Client: The target is a pentapeptide repeat-containing protein from Limosilactobacillus.

Target sequence: MQTEFSRKVVLSVVKTYEDQEFNQVTQGATELSDLKFVDCQFNNCRFEDLTLTNVQFQECSFSHCTIANVTTTFSAGRNLQFEQCNLIGISWGELVIDKYSLVIDRLTNSLLKYNNFIGMELPNFSFTTNEILNSNFEDCNLQKAQFNGCELADTQFISDDLRRADFTAAHNYFVDLQTSRIEKASFSFPDVMGLLESLDIKIKADCKI

Starting minibinder: DTPEDRELRADLRLWQAAYRNGVARLANATDDEHSAFLARLVRAFERWGAVLRAKMRRHRREKARAQ

Backbone model:
Amino acid sequence: MQTEFSRKVVLSVVKTYEDQEFNQVTQGATELSDLKFVDCQFNNCRFEDLTLTNVQFQECSFSHCTIANVTTTFSAGRNLQFEQCNLIGISWGELVIDKYSLVIDRLTNSLLKYNNFIGMELPNFSFTTNEILNSNFEDCNLQKAQFNGCELADTQFISDDLRRADFTAAHNYFVDLQTSRIEKASFSFPDVMGLLESLDIKIKADCKI
Amino acid sequence: DTPEDRELRADLRLWQAAYRNGVARLANATDDEHSAFLARLVRAFERWGAVLRAKMRRHRREKARAQ
């Protein structure tokens, strides 16, 4: 059915795994469809080059996993936890069911590369303890979100609500000041000077011997 | 070659896959709201592609000077 409303995916229950523990599973280069995982734990798993169609994850935890190059279609996630994971190429906005549920409940000690957070509600969410590289936050509610101590190299914030967000001790972020709100957000010197990058100005070193 | 060479090539493959998939999905989208979302996603991938290519150029120049 190609005419269904894409942002509100209501999926049929097909094969369901409940209260299962998956250890050292490697799955890649394939398509998986019509699956539901409820209260499952994934430990030391590697999921690469997957196309997921009509797959749901509810109340699942991922520990020491690598999840890379995974495309999601008509899929959803609710209250997911990640610890010590490598998360590469994830589009989190595609997993949102509605504004009243969280896709991610907790994200700690993980490496994120090429992740997209587009159009998400993440007020008060803690990104601390993570390294977030080459990633995009666009059109997000990030009020009071915590990025304390994060490495944010090549990560950009565009059209975001960052009021009262905390970037103290965070590094290498790019915030588009023309489209994003930063009132009362916290930053540390000297990294705060990087905010000037979005203003298309020239900053010259004042050379002294 | 170097560990950085391998990492950049892996990142390029990931970007290429994400971009091709995004463009194909956008071309086949029939809902205006979904099309608008996919267009934003594809634009994000284009920005990453530009950043990644700039990194590859810088790395090649640094490698050449080190030789």
């Amino acid at each position: 059915m190609q005419t269904e409303f894409s942002r509100k995916v209501v999926l049929s229950v097909v094969k369901t795994y409940e209260d299962q523990e998956f250890n050292q599973v490697t799955q890649g280069a394939t398509e998986l469809s019509d699956l539901k995982f409820v209260d499952c734990q994934f430990n030391n798993c590697r999921f690469e080059d997957l196309t997921l169609t009509n797959v749901q994850f509810q109340e699942c935890s991922f520990s020491h996993c690598t999840i890379a190059n995974v495309t999601t279609t008509f899929s959803a996630g609710r209250n997911l936890q990640f610890e010590q994971c490598n998360l590469i190429g994830i589009s989190w906005g595609e997993l949102v069911i509605d504004k009243y549920s969280l896709v991610i409940d907790r994200l700690t000690n993980s490496l994120l590369k090429y992740n997209n957070f587009i159009g998400m509600e993440l007020p008060n969410f803690s990104f601390t303890t993570n390294e977030i590289l080459n990633s995009n936050f666009e059109d997000c509610n990030l009020q009071k979100a915590q990025f304390n101590g994060c490495e944010l190299a090549d990560t950009q914030f565009i059209s975001d609500d960052l009021r009262r967000a905390d970037f103290t001790a965070a590094h290498n972020y790019f915030v588009d000041l023309q489209t994003s709100r930063i009132e009362k957000a916290s930053f540390s010197f000297p990294d705060v000077m990087g905010l000037l990058e979005s203003l298309d100005i020239k900053i010259k070193a004042d050379c002294k011997i | 070659d170097t560990p950085e060479d391998r990492e950049l090539r892996a990142d390029l493959r990931l970007w290429q896959a994400a971009y091709r998939n995004g463009v194909a999905r956008l071309a086949n989208a029939t809902d205006d709201e979904h099309s608008a979302f996919l267009a934003r996603l594809v634009r994000a991938f284009e920005r990453w592609g530009a950043v990644l290519r700039a990194k590859m150029r810088r790395h090649r120049r640094e490698k050449a000077r080190a030789q």

Consultant: Every structure and binding effect here is a computer prediction, not a measurement.

Client: What does N21R do to the starting binder?

Consultant: Predicted affinity falls. N21, in the binder's first helix, rests against target T71. Arginine is longer and positively charged, but this mutant cannot be placed reliably on the target, so the cause is unclear. The starting design remains the incumbent.

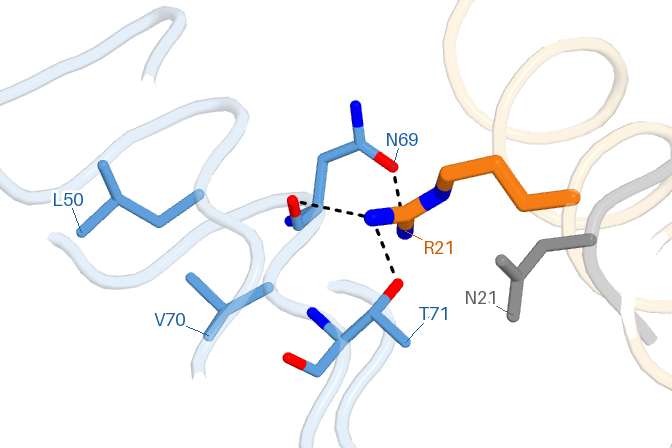
N21R near target L50, N69, V70 and T71, with the old side chain gray, the new one orange and target residues blue. In every panel, a dashed line is a polar contact in that particular model; the discussion ignores those that don't recur across predictions.

Client: How about E33W/H34L, in the second helix?

Consultant: This mutant is expected to be a weaker binder. Both positions become hydrophobic, but neither original residue touches the target consistently and the new binding geometry is uncertain, so contacts do not explain the loss.

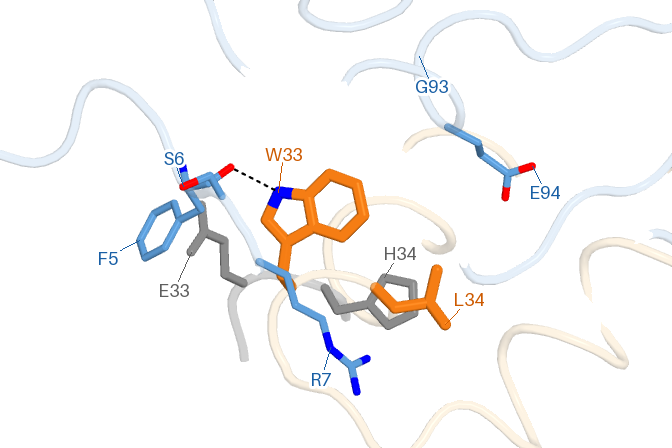
E33W/H34L with target F5, S6, R7, G93 and E94.

Client: And L14H/A44T?

Consultant: Predicted affinity drops. Binder L14, in the first helix, lies against target I88, while A44, in the second, grazes target N116 and N136. No dependable complex emerges for the mutant. Polar histidine may suit isoleucine less than leucine does, or branched threonine may fit poorly beside the asparagines.

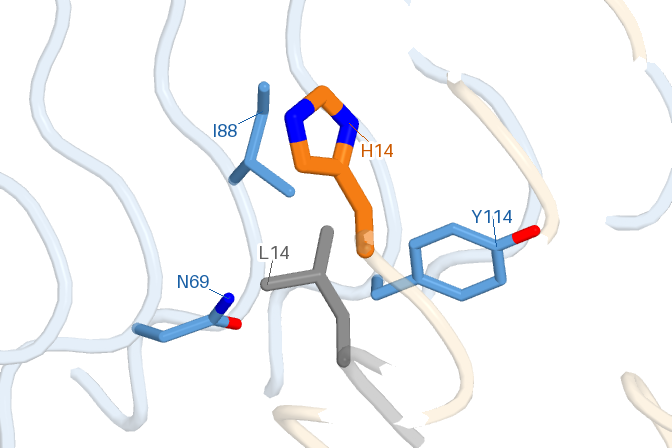
L14H beside target N69, I88 and Y114.

Client: What happens with N21D/F37N?

Consultant: There is a large fall in predicted affinity. Binder N21 originally meets target T71, and F37, in the second helix, covers target E94 and I118. The mutant's placement is unresolved. Losing the aromatic ring plausibly costs nonpolar packing, though the new negative charge at 21 could also contribute.

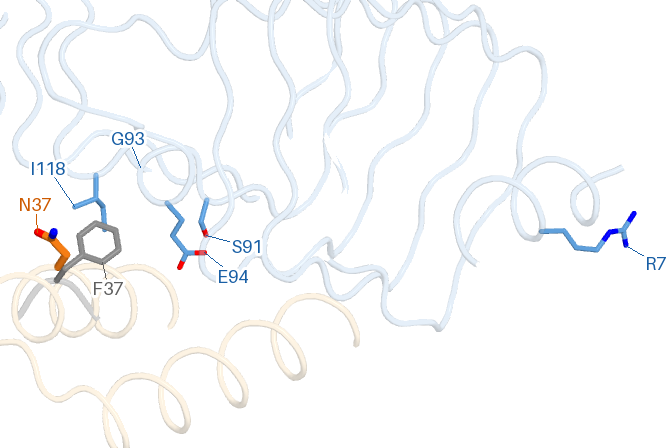
F37N among target R7, S91, G93, E94 and I118.

Client: How does L14Y/D31G fare?

Consultant: It is expected to be a much weaker binder, with no trustworthy bound structure. Tyrosine may be too bulky where binder L14 meets target I88. Binder D31 makes no lasting target contact, but glycine there could loosen the loop between the helices.

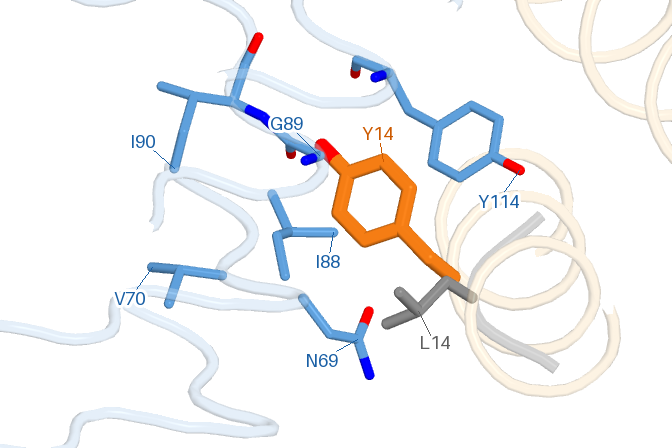
L14Y laid onto the earlier design's pose, near target N69, I88, G89 and Y114.

Client: What about R40A/R47T?

Consultant: Predicted affinity falls steeply. These second-helix arginines face an acidic patch, R40 forming salt bridges with target E138 and D139, and R47 with E138. The mutant's contacts are uncertain, but short neutral side chains cannot supply that charge pairing. This may explain the loss, without showing which substitution matters more.

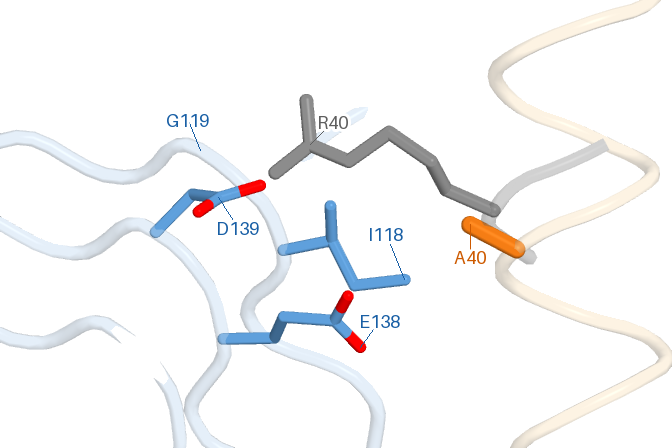
R40A opposite target I118, G119, E138 and D139.

Client: And L41K/K55R, on the same helix?

Consultant: A weaker binder is expected. Binder L41 nestles against target S91, N116 and I118, while K55 hydrogen-bonds to target N134 and pairs with D154. The mutant has no well-defined placement. Burying a charge at 41 could be costly, although the larger charged group at 55 may play a part.

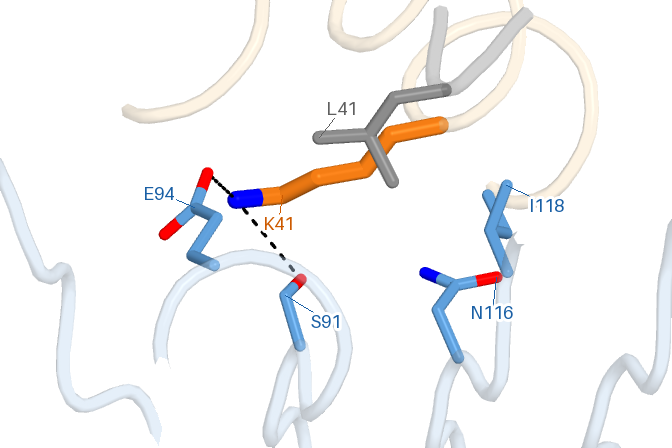
L41K near target S91, E94, N116 and I118.

Client: What does W48Q do?

Consultant: Predicted affinity rises sharply, and this mutant becomes the incumbent. In the second helix, W48 spreads over target Y114, N115, N116, N134, S135 and N136, and hydrogen-bonds to the N134 backbone. Q48 keeps that bond, still lies against Y114 and N134, and adds a hydrogen bond to N116. Elsewhere, binder W15 reaches target Y114, F37 reaches target G93, and R47 hydrogen-bonds to target N136. A slimmer amide probably suits this asparagine-rich surface and lets neighboring side chains settle.

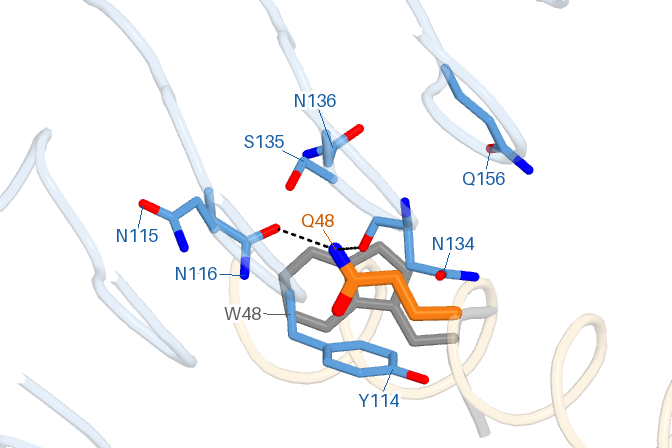
W48Q facing target Y114, N115, N116, N134, S135 and N136.

Client: With Q48 in place, what about K55G?

Consultant: That lowers predicted affinity. Binder K55 forms a salt bridge with target D154, whereas glycine makes no persistent contact, and binder W15 also loses target Y114. The missing charge pair is a likely cause, perhaps along with glycine's tendency to destabilize helices.

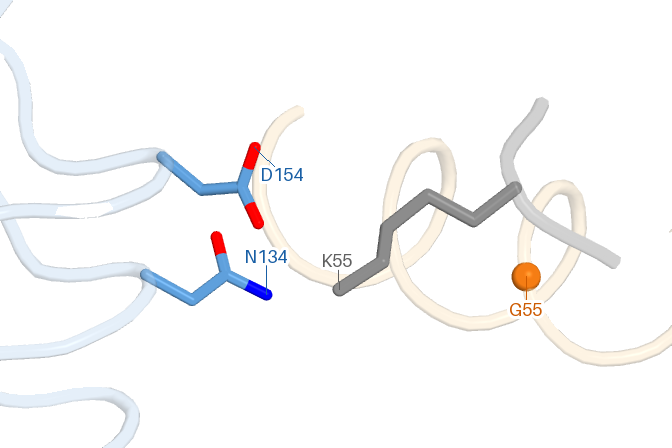
K55G beside target N134 and D154.

Client: How does R40M/F45A compare with the incumbent?

Consultant: It is expected to bind far more weakly. Methionine cannot reproduce the salt bridges from binder R40 to target E138 and D139, and alanine removes a second-helix ring that only brushes target Y114 and N116. Without a reliable model of the complex, the loss cannot be traced to either change.

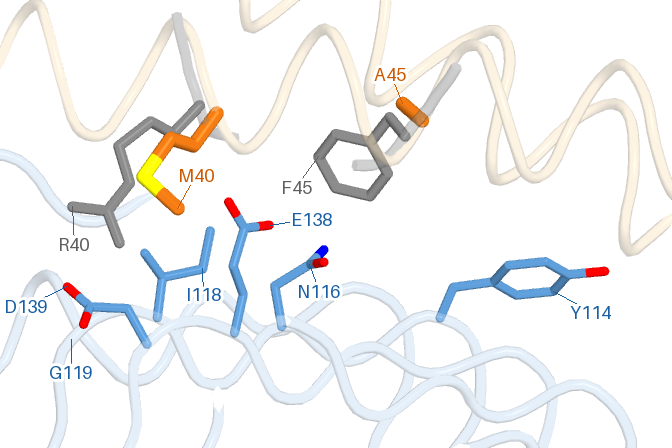
R40M/F45A laid onto the earlier design's pose, near target Y114, N116, E138 and D139.

Client: And L52V?

Consultant: Predicted affinity falls a long way. Binder L52, in the second helix, has only a glancing contact with target Y114, which hardly accounts for so large an effect, and the mutant's position is uncertain. Valine is shorter and less favorable in helices, so it might disturb the binder's own structure.

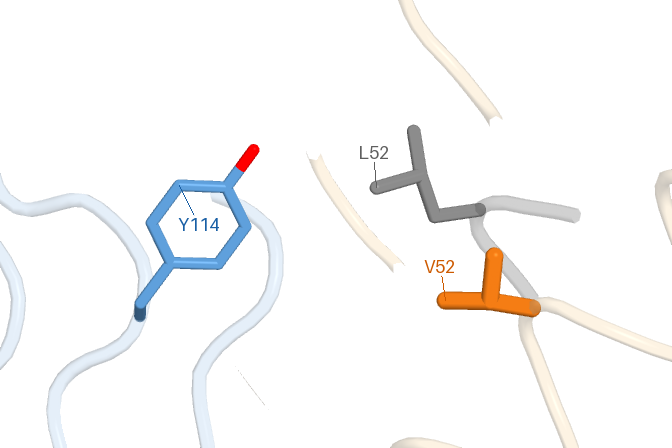
L52V next to target Y114.

Client: What comes of L41H/K55H?

Consultant: The expectation is a much weaker binder. Binder H41 retains leucine's contacts with target S91 and I118, and even hydrogen-bonds to S91, but loses N116. H55 gives up the salt bridge to target D154, and binder W15 leaves target Y114. Gains elsewhere, including a salt bridge from binder E7 to target K113, apparently do not compensate. Histidine, polar and mostly uncharged, may be a poor stand-in at either position.

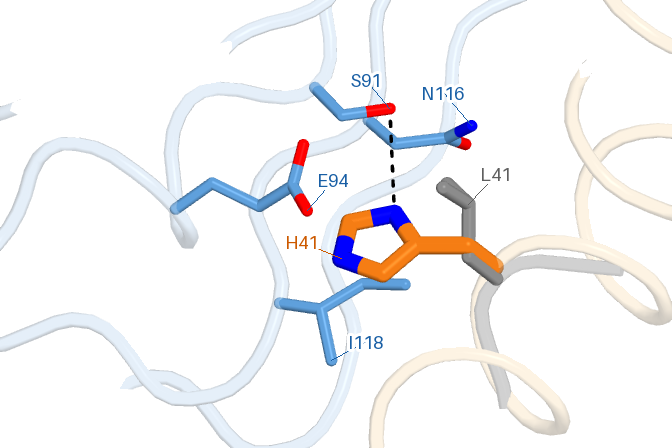
L41H with target S91, E94, N116 and I118.

Client: What about A18I/N21R?

Consultant: Predicted affinity rises greatly, making this the new incumbent. In the first helix, A18 only skims target N69, whereas I18 fits against N69, G89 and Y114. Binder N21 scarcely reaches target T71, but R21 hydrogen-bonds to T51, T71 and the backbones of L50 and N69, and lies along D49 and N69. Binder L14 also gains contact with target Y114, and R25 hydrogen-bonds to target T73.

N21R alone lowers predicted affinity in the starting design, so arginine's reach may pay off only when I18, Q48 or both help seat the helix.

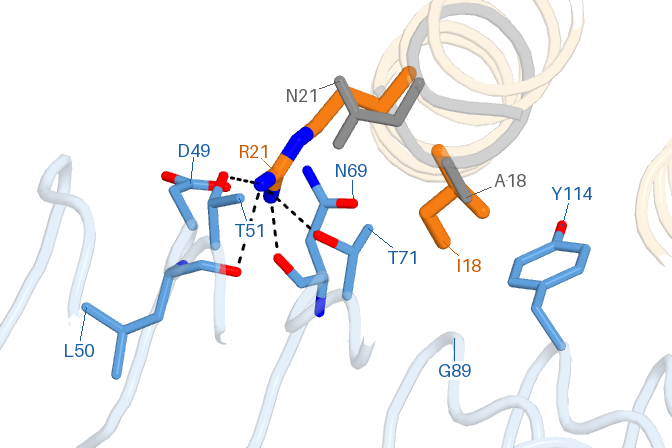
A18I/N21R among target D49, L50, T51, N69, T71, G89 and Y114.

Client: How does R40L/A44S do on that background?

Consultant: Predicted affinity is essentially unchanged, so the incumbent stays. Binder L40 loses arginine's salt bridges to target E138 and D139 and just brushes I118. Where binder A44 simply rests on target N136, serine hydrogen-bonds to N116, N136 and E138. These bonds may offset the lost charge pairing, or R40 may matter less than its contacts suggest.

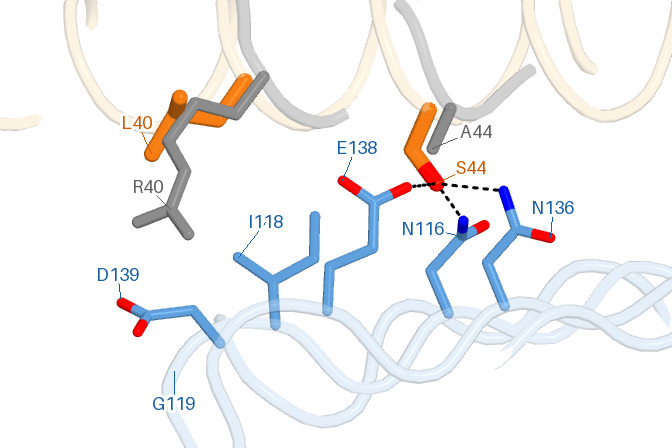
R40L/A44S near target N116, I118, N136, E138 and D139.

Client: And A24G?

Consultant: Predicted affinity holds about level, and the substitution is not kept. Neither alanine nor glycine at this first-helix position engages the target consistently, which fits the lack of effect.

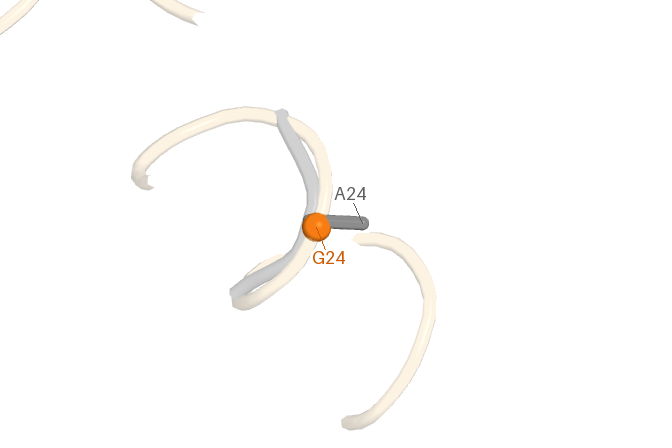
A24G, with no target residue close enough to be drawn.

Client: What is the effect of Q48I?

Consultant: This mutant is expected to be a weaker binder. Isoleucine sits against target Y114, N134 and S135, but lacks the hydrogen bonds that the incumbent's Q48 makes to target N116 and the backbones of N115 and N134. Together with W48Q, this suggests that being smaller than tryptophan is only part of glutamine's advantage, and that its amide matters too.

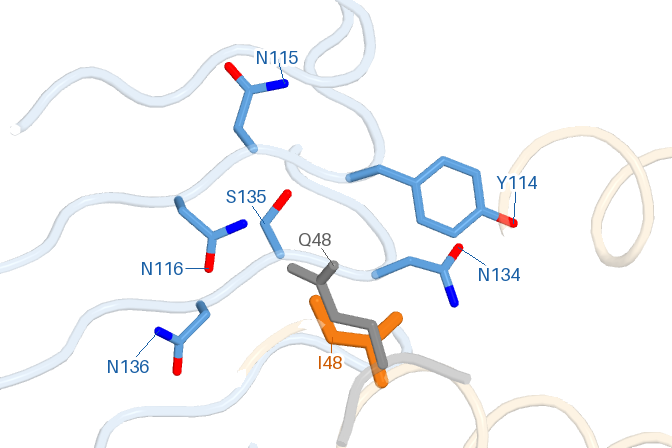
Q48I facing target Y114, N115, N116, N134, S135 and N136.

Client: How about S35R/F45Q?

Consultant: Predicted affinity rises, and the mutant takes over as incumbent. In the second helix, position 35 has no stable target contact before or after. Binder F45 lightly touches target Y114 and N116, and Q45 only grazes N116. The backbone of binder Q48 gains a hydrogen bond to target N134, while R21 loses its packing against target N69. These small shifts do not clearly explain the gain, and neither substitution can be credited alone.

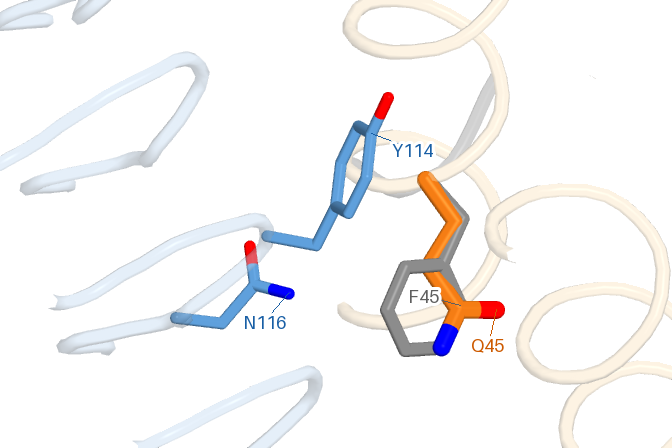
F45Q beside target Y114 and N116.

Client: Which design is best overall?

Consultant: The one carrying A18I/N21R/S35R/F45Q/W48Q. It is expected to be a far stronger binder than the start, and its interface is modelled with confidence.

Final sequence: DTPEDRELRADLRLWQAIYRRGVARLANATDDEHRAFLARLVRAQERQGAVLRAKMRRHRREKARAQ

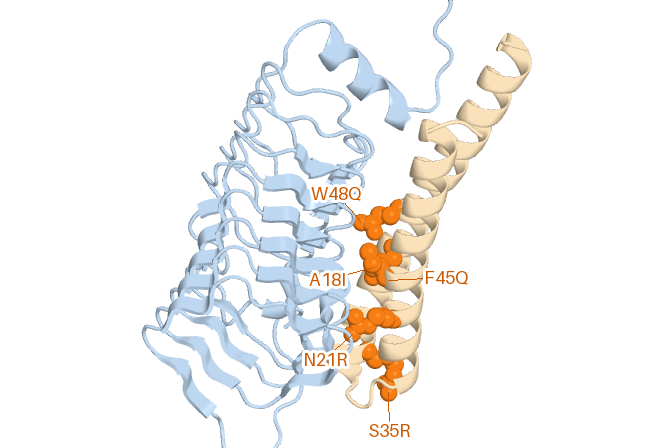
The whole final complex, with the target pale blue, the binder pale orange and side chains that differ from the start as orange spheres.

Client: So what does this target want from a binder?

Consultant: The predictions favor hydrogen-bonding side chains on the target's polar strands, flanked by nonpolar packing and complementary charges. On the first helix, that means hydrophobic L14, W15 and I18 around target Y114, with I18 accompanied by a long hydrogen-bond donor, R21, reaching target T51, T71 and the nearby backbone. Binder D11 and R25 pair with target K113 and E94 respectively, though no mutant tests them.

On the second helix, the clearest preference is for glutamine at 48, over tryptophan or isoleucine, facing target N115, N116 and N134. The predictions also favor nonpolar F37 and L41 over target I118, a small residue at 44, leucine at 52, and positive R47 and K55 opposite target E138 and D154. Binder R40 adds charge pairing, but leucine is tolerated there alongside S44. R35 and Q45 are favored as a pair, for unclear reasons.

The predictions argue against valine at 52 and glycine at 55. Polar replacements at 14, 37 and 41, and removing R40 and R47 together, also look unfavorable, although that evidence comes from paired substitutions. As N21R shows, a side chain's predicted value can depend on the rest of the binder.